# Shaping a nanobody against a Rothia NIPSNAP protein

The target is a NIPSNAP domain-containing protein from Rothia, and the sequence used here may cover just one domain of it. The binding site spans helices, strands and loops, mixing aromatic side chains with charged ones.

Target sequence: MSSDASDRESEQNSQFGAEKETAPVVEMVRFRVIAGQEAAAREWVAYLRDHPTQFRETMIPERMQVETILSDEQEDRLHLTWFSVQLPGGAPVQDSEHELDRIHLDYWHRCIDPDWGPQRLTPEIFMTSEPVQRAFEQ

The binder is a 118-residue nanobody with three binding loops, CDR1 to CDR3.

Starting binder: QVKLEESGGGLVQAGGSLRLSCAASGRTSGLRLSGWFRQTPGKERELVAAITRSGSIIHYADSVKGRFTISRDNAKSTVYLQMNSLKPEDTAVYYCAASRRSFVFEYWGPGTQVTVSS

In silico complex, binder last:
Amino acid sequence: MSSDASDRESEQNSQFGAEKETAPVVEMVRFRVIAGQEAAAREWVAYLRDHPTQFRETMIPERMQVETILSDEQEDRLHLTWFSVQLPGGAPVQDSEHELDRIHLDYWHRCIDPDWGPQRLTPEIFMTSEPVQRAFEQ
Amino acid sequence: QVKLEESGGGLVQAGGSLRLSCAASGRTSGLRLSGWFRQTPGKERELVAAITRSGSIIHYADSVKGRFTISRDNAKSTVYLQMNSLKPEDTAVYYCAASRRSFVFEYWGPGTQVTVSS
């Protein structure tokens, strides 16, 4: 059975027509901050919040439609969750122009625990209002 | 959706060389950062080297500068770690890792053992 509980694995032209990669890709991944580096992690998030034009410029070529960073504390440990919605058909990443890449590498190195997780969640449903759906279909 | 697999590990005498390879498969076009980590039992994983997709930004741990070189071949979706002048202290499991635009490493290979005998 082609898991068929999820029609995303393969396509058979005769039964369902040609499958196309038109559905948004929804991802949610949770990371843990190194104990004692919470200020660096919050500084990173604040940088992104304070530089929205720079952040948005990196989203356009990848067709990233929604990106948000969430946080929570569990047992006195700070965690960050990166949630994203991306349309298919994005251009390959060009690295040469993004100062943000250097900034991200520095912050990641300082504050994200490489020995924990990551915890990746499986999206079970993704639903938009009709106006938002139409915007994604453009 | 992205799978990473290392190869090239093994036994080598001190002063010798090894080349590790990390092949990526699946939706690799969104990967922006690739890296190598290593871990000895009882210790935390240590970043050894990282390289951006374009190759324009490269980072090395101080303990490997001048001896290790990270490189990539985007056409093959493969990242390499050339390890020269190996020391017993380089003995570890080496892991390939990759990140999308957040630069938080979210994909990891199963690891390959490197053992450097004196």

All structures and binding effects here come from computation, and none is an experimental finding. Residues are numbered sequentially along each chain, without an antibody numbering scheme. Mutated residues always belong to the binder, and the partners they contact belong to the target. Each variant is compared with the reference, the best design so far.

## 1. What happens with leucine in place of both Arg32 (CDR1) and Phe103 (CDR3)?

Result: The pair is expected to reduce affinity, and the reference stays.

Arg32 forms salt bridges with target Glu62 and Asp101, which uncharged leucine cannot do, while Phe103 rests against Asp101, His104 and Leu105. The variant has no reliable modelled pose, so its contacts are unknown and neither mutation can be singled out.

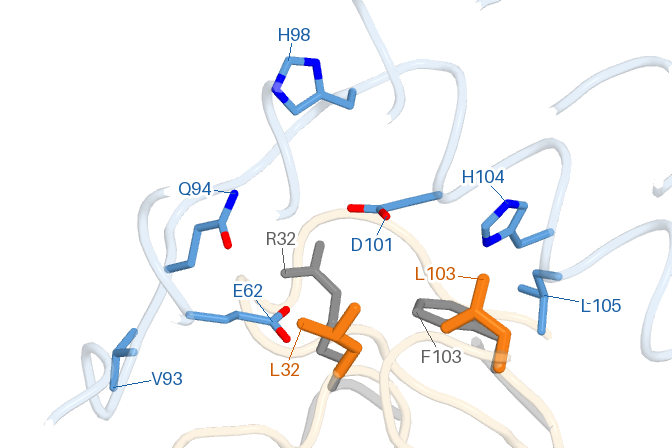
Leucines replace Arg32 and Phe103 near target Glu62, Asp101 and His104, with old side chains gray, new ones orange and target residues blue. These views use one predicted model apiece and draw its polar contacts as dashes; the description keeps to bonds found in a majority of the models.

## 2. How do aspartate in place of Ser56 (CDR2) and asparagine in place of Ser102 (CDR3) fare?

Result: Expected affinity is about the same, so neither is kept.

Ser56 only grazes the target, and aspartate there puts a negative charge near target Glu97. Asn102 still meets Trp82 but lacks serine's backbone hydrogen bond to His104. Both changes look unfavorable, yet seem to cost little.

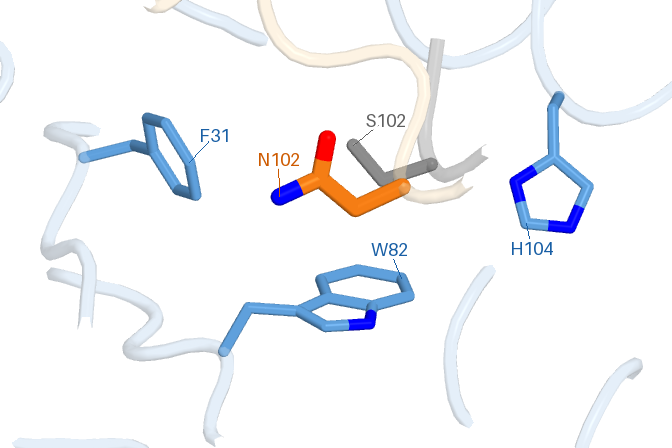
Asparagine replaces Ser102 near target Phe31, Trp82 and His104.

## 3. What about leucine in place of Ile58 (CDR2) and serine in place of Glu106 (CDR3)?

Result: This variant is expected to enhance affinity and becomes the reference.

Ile58 has no lasting contact, whereas leucine, branching farther from the backbone, lies against target Asp101, Arg102 and Leu105. Ser106 trades glutamate's salt bridge with Arg120 for hydrogen bonds and removes a negative charge near Glu27. Either could help, and the whole pose shifts too, with framework Gln39 gaining a hydrogen bond to target Asp115.

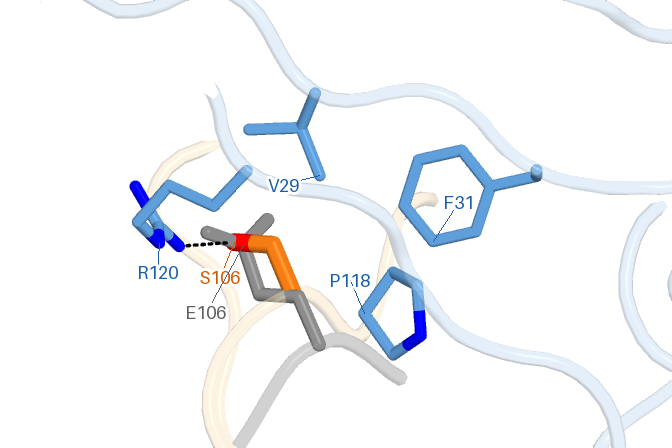
Serine replaces Glu106 near target Val29, Phe31 and Arg120.

## 4. What comes of tryptophan in place of Leu58, valine in place of His59, threonine in place of Phe103 and isoleucine in place of Val104?

Result: A large reduction in affinity is expected, and the reference stands.

In CDR2, Trp58 keeps leucine's partners and position 59 remains peripheral. In CDR3, Thr103 hydrogen-bonds to target His104 but gives up phenylalanine's contact with Trp44 and Trp82, while Ile104 adds Trp44. Lost aromatic packing or crowding by tryptophan may contribute, but the contacts do not settle it.

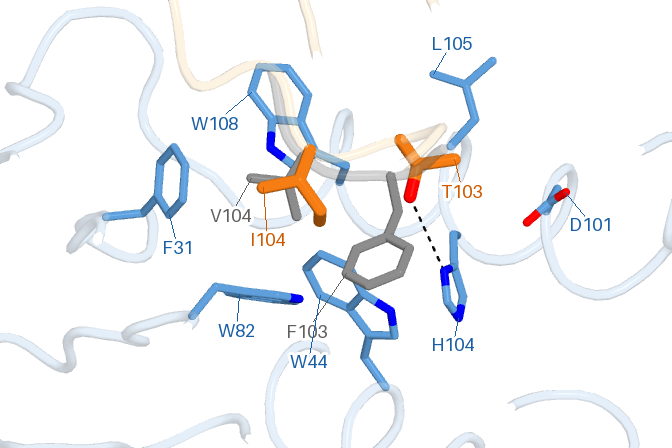
Threonine replaces Phe103 and isoleucine replaces Val104 near target Phe31, Trp44, Trp82 and His104.

## 5. In CDR2, what do tryptophan in place of Arg53 and threonine in place of Ile57 do?

Result: No real change in affinity is expected, and the reference is retained.

Tryptophan leans on target Pro92 just as arginine does, suggesting that this contact needs no charge. Thr57 turns a glancing contact with Arg102 into a backbone hydrogen bond, without evident benefit.

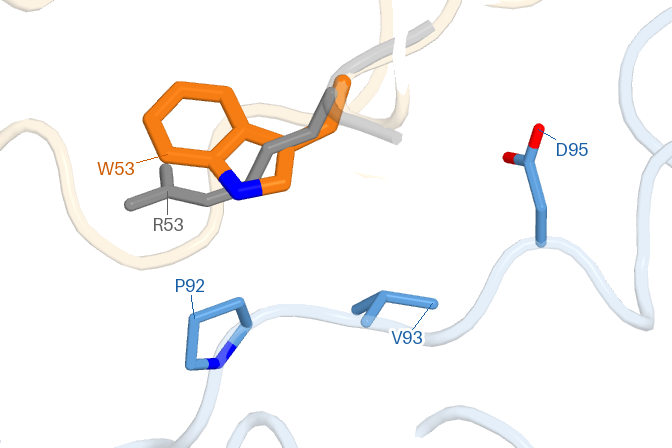
Tryptophan replaces Arg53 near target Pro92, Val93 and Asp95.

## 6. What follows from leucine in place of Ile57 and isoleucine in place of Leu58?

Result: The swap is expected to reduce affinity and is set aside.

Leu57 picks up target Asp101 and Arg102, but Ile58 loses leucine's hold on those residues and on Leu105. Framework Leu47 also leaves target Leu105. The composition is unchanged, so where the side chain branches appears to matter along this helix.

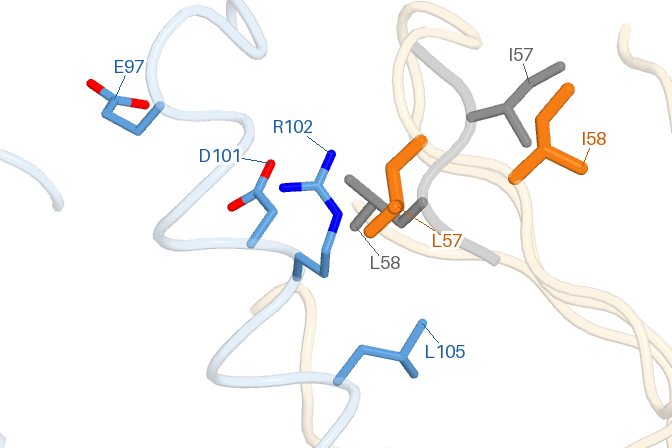
Leucine replaces Ile57 and isoleucine replaces Leu58 near target Asp101, Arg102 and Leu105.

## 7. How about valine in place of Ser54, alanine in place of Leu58 and leucine in place of Phe105?

Result: Affinity is expected to fall sharply, leaving the reference as it is.

Val54 in CDR2 gains contact with the target loop from Asp95 to Glu97, but Ala58 no longer reaches the helix. In CDR3, leucine keeps phenylalanine's contact with target Trp108 and loses target Leu105, as does binder Leu47. Uncovering that hydrophobic spot is a plausible cost.

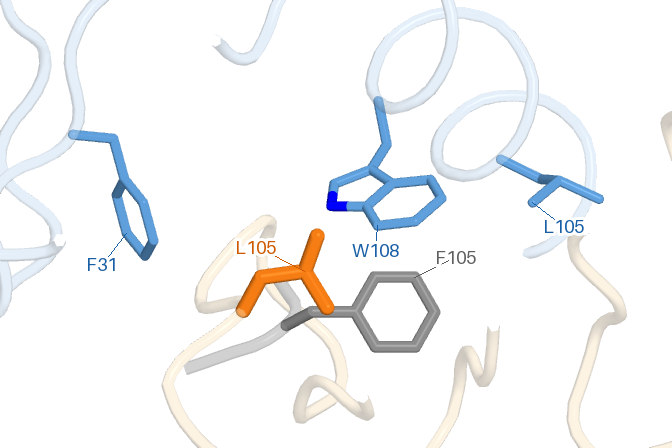
Leucine replaces binder Phe105 near target Phe31, Leu105 and Trp108.

## 8. What is the effect of threonine in place of Ser54 and isoleucine in place of both Leu58 and Val104?

Result: The combination is expected to reduce affinity and is not adopted.

Thr54 adds hydrogen bonds to target Asp95, and Ile104 extends valine's contacts from Phe31 and Trp82 to Trp44 and Trp108. Ile58, however, only brushes Leu105. As in variants 6 and 7, gains elsewhere seem unable to offset losing Leu58's packing.

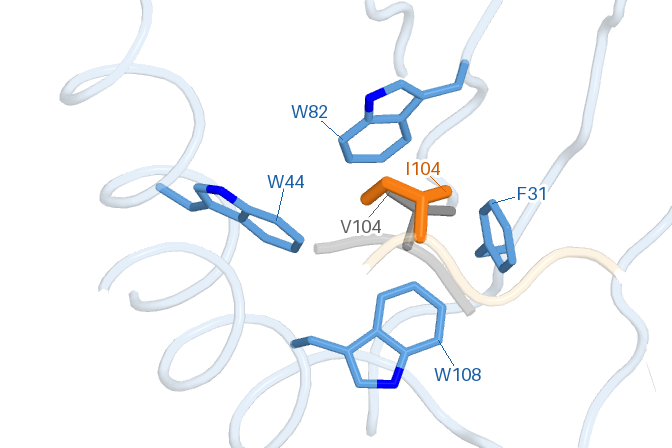
Isoleucine replaces Val104 near target Phe31, Trp44, Trp82 and Trp108.

## 9. What happens with serine in place of Ala50 (CDR2) and aspartate in place of Ser102 (CDR3)?

Result: These are expected to reduce affinity greatly, so both are dropped.

In the reference, Ala50 sits at the edge of target Leu105 and Ser102 hydrogen-bonds to Asp101. Aspartate could be repelled by that acid, and serine may suit a leucine neighbor poorly. With no trustworthy pose for the variant, both ideas remain guesses.

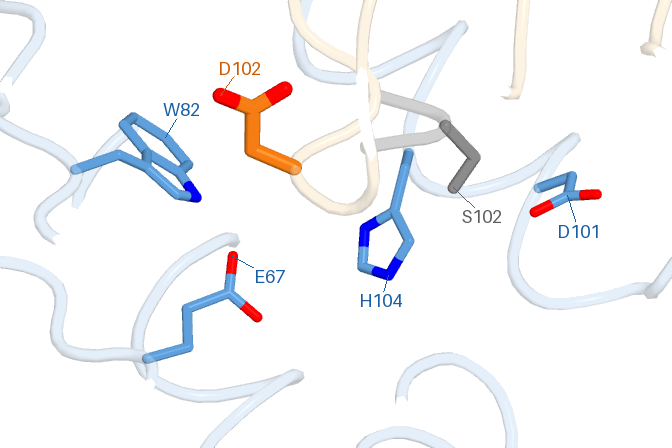
Aspartate replaces Ser102 near target Glu67, Trp82 and Asp101, with the variant laid onto the earlier design's pose.

## 10. How do isoleucine in place of Ser56 and threonine in place of Phe103 fare?

Result: Expected affinity is essentially level, and the reference holds.

Ile56 reaches target His98, where serine has no steady partner. Thr103 retains only a faint touch on Trp82, losing Trp44 and His104. The effects may cancel, or phenylalanine may be dispensable, which cautions against blaming Thr103 alone for variant 4.

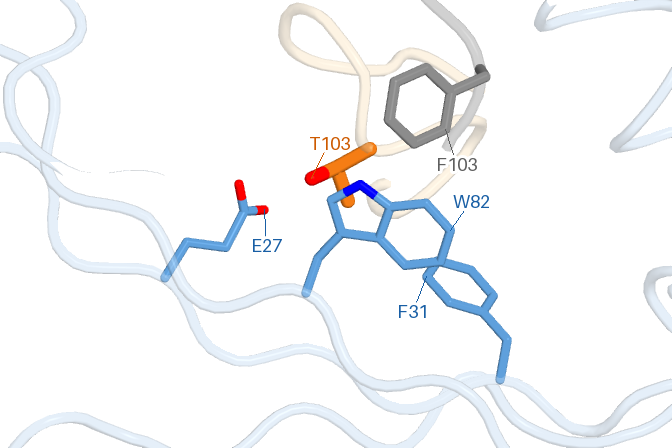
Threonine replaces Phe103 near target Glu27, Phe31 and Trp82, with the old binder laid onto the new pose.

## 11. What about isoleucine in place of Leu33 (CDR1) and serine in place of Arg100 (CDR3)?

Result: Enhanced affinity is expected, and both mutations carry forward.

Ile33 settles against target Asp101, whereas leucine only skims Leu105. Ser100 gives up arginine's salt bridge with Glu27, hydrogen bond to Gln86 and contact with Val25. The contacts do not readily explain the gain, but that salt bridge appears expendable.

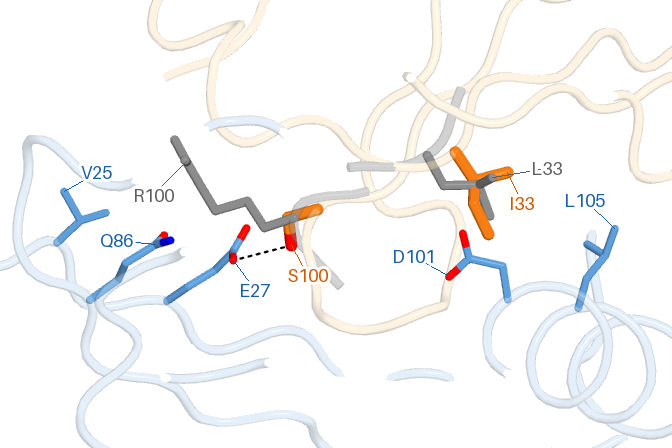
Serine replaces Arg100 and isoleucine replaces Leu33 near target Glu27, Gln86 and Asp101.

## 12. What comes of isoleucine in place of Leu31 (CDR1) and proline in place of both Phe103 and Val104 (CDR3)?

Result: The trio is expected to enhance affinity, making this the new reference.

Position 31 stays off the target. Pro103 keeps target Trp82 and exchanges His104 for Phe31. Pro104 keeps Trp44 and Trp108, exchanges Phe31 for His104, and adds a backbone hydrogen bond to Trp108. Proline rings sit well against aromatic faces and restrict the backbone, so the pair may hold CDR3 in a fitting shape.

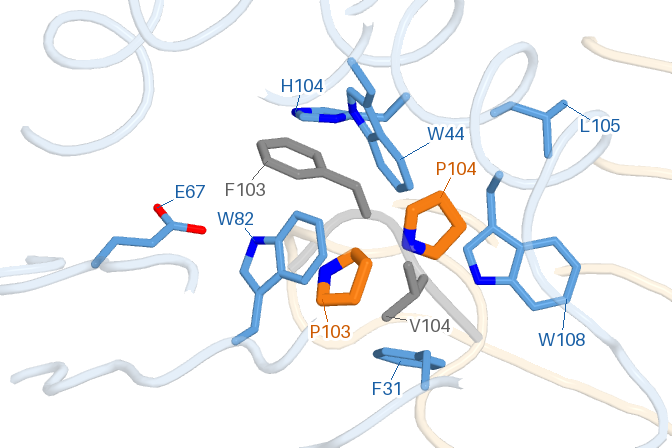
Prolines replace Phe103 and Val104 near target Phe31, Trp44, Trp82 and Trp108.

## 13. In CDR3, what do leucine in place of Ser100 and glutamine in place of Ser106 do?

Result: They are expected to reduce affinity, so the serines stay.

In the current reference, Ser100 hydrogen-bonds to target Glu27, which leucine's side chain cannot do. Gln106 keeps the backbone bond to Arg120 and adds contact with Val29 and Phe31. Placing a nonpolar group by an acid may outweigh that extra packing.

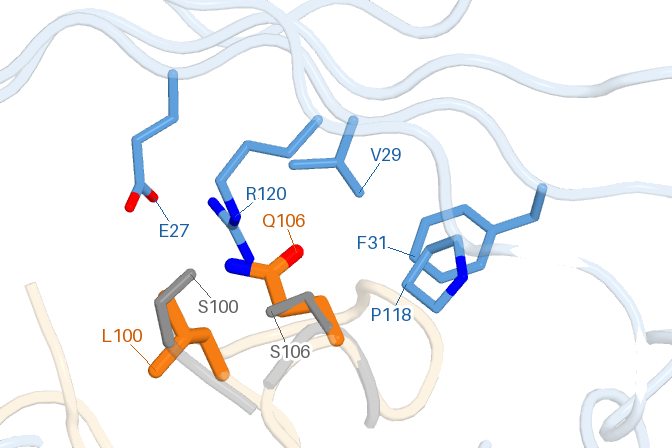
Leucine replaces Ser100 and glutamine replaces Ser106 near target Glu27, Val29 and Arg120.

## 14. What follows from tyrosine in place of both Ile33 and Ser106, lysine in place of Arg101 and valine in place of Pro103?

Result: A steep drop in affinity is expected, and none is kept.

Lys101 in CDR3 abandons arginine's salt bridges with target Glu62 and Glu67 for one with Glu27. Tyr106 also bonds to Glu27, while binder Ser100 loses its bond there. Tyr33 adds hydrogen bonds to Asp101 and His104, and Val103 keeps proline's partners. Crowding or a looser loop could be responsible, but the cause is unresolved.

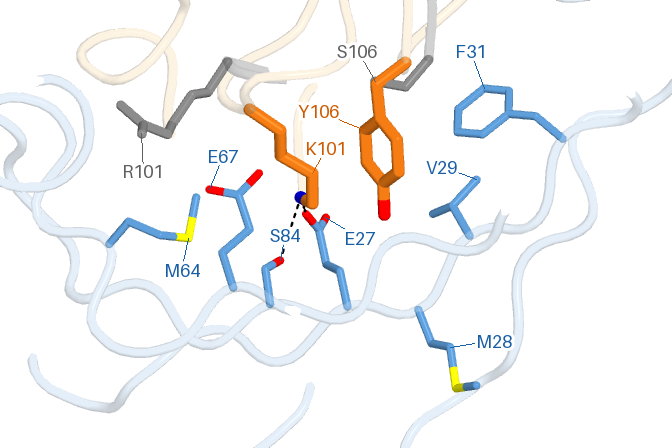
Lysine replaces Arg101 and tyrosine replaces Ser106 near target Glu27, Val29 and Glu67.

## 15. How about serine in place of Gly30, arginine in place of Thr52, methionine in place of Ser99 and proline in place of Arg101?

Result: This set is expected to enhance affinity and takes over as the reference.

In CDR2, threonine's hydrogen bond to target Glu97 gives way to Arg52's salt bridges with Glu97 and Asp101, despite nearby target Arg102. Met99 in CDR3 gains contact with His104, while Ser30 in CDR1 only grazes the surface. Pro101 forfeits the salt bridges with Glu62 and Glu67 but lies against Glu62, Met64 and Gln86. New charge pairing and a stiffer CDR3 may share the credit.

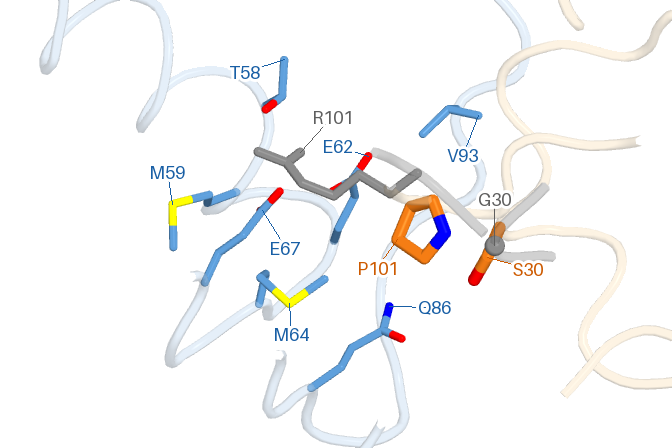
Proline replaces Arg101 and serine replaces Gly30 near target Glu62, Met64, Gln86 and Val93.

## 16. What happens with isoleucine in place of Ser29, valine in place of Arg32, histidine in place of Pro104 and tyrosine in place of Ser106?

Result: Affinity is expected to be much reduced, and the reference remains.

In CDR1, Ile29 keeps target Pro92 and adds a backbone bond to Val93, but Val32 loses the salt bridges with Glu62 and Asp101. The pose shifts: histidine at binder position 104 leaves Trp44 and Trp108 for Thr58 and Glu67, and Tyr106 leaves Arg120 for Leu105 and Trp108. Several anchors disappear together, which probably explains the decline.

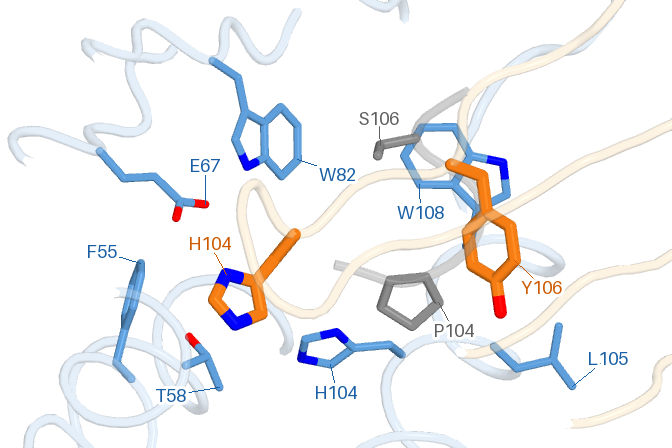
Histidine replaces Pro104 and tyrosine replaces Ser106 near target Thr58, Glu67 and Trp108, with the old binder laid onto the new pose.

## What does this target want from a binder?

The best design is variant 15, which also carries the mutations from variants 3, 11 and 12. Its modelled interface is confident, and it is expected to enhance affinity greatly over the start.

Final binder: QVKLEESGGGLVQAGGSLRLSCAASGRTSSIRISGWFRQTPGKERELVAAIRRSGSILHYADSVKGRFTISRDNAKSTVYLQMNSLKPEDTAVYYCAAMSPSPPFSYWGPGTQVTVSS

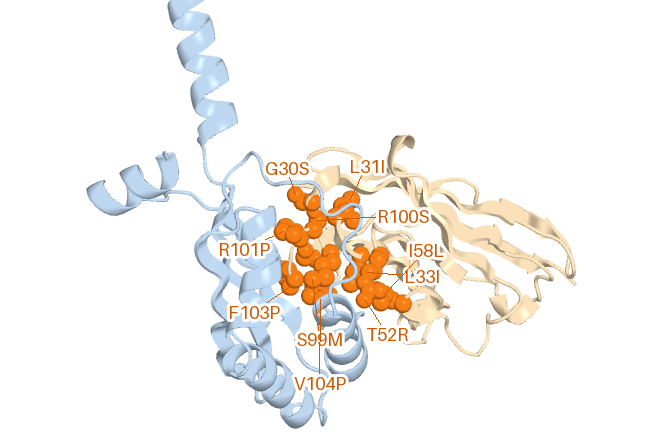
The final complex shows the target in pale blue and the binder in pale orange, with side chains that differ from the start as orange spheres.

Because mutations came in groups, individual roles are inferred. The predictions favor a compact, rigid CDR3, with binder Pro103 and Pro104 against target Phe31, Trp44, Trp82 and Trp108, and Pro101 beside Met64. Along the target helix they favor hydrophobic cover, with Leu58 and Phe105 on target Leu105 and Met99 on His104.

For charge, they favor arginines at binder positions 32 and 52, facing target Glu62, Glu97 and Asp101, while those at 100 and 101 can go. Small polar serines suit positions 102, near target Glu67, and 106, bonded to Arg120. Positions 53 and 56 appear tolerant.

The predictions disfavor variants that remove Arg32, replace Leu58, put an acid at 102 or put a larger side chain at 106. Extra contacts alone are a poor guide, since several variants gain them and still lose expected affinity.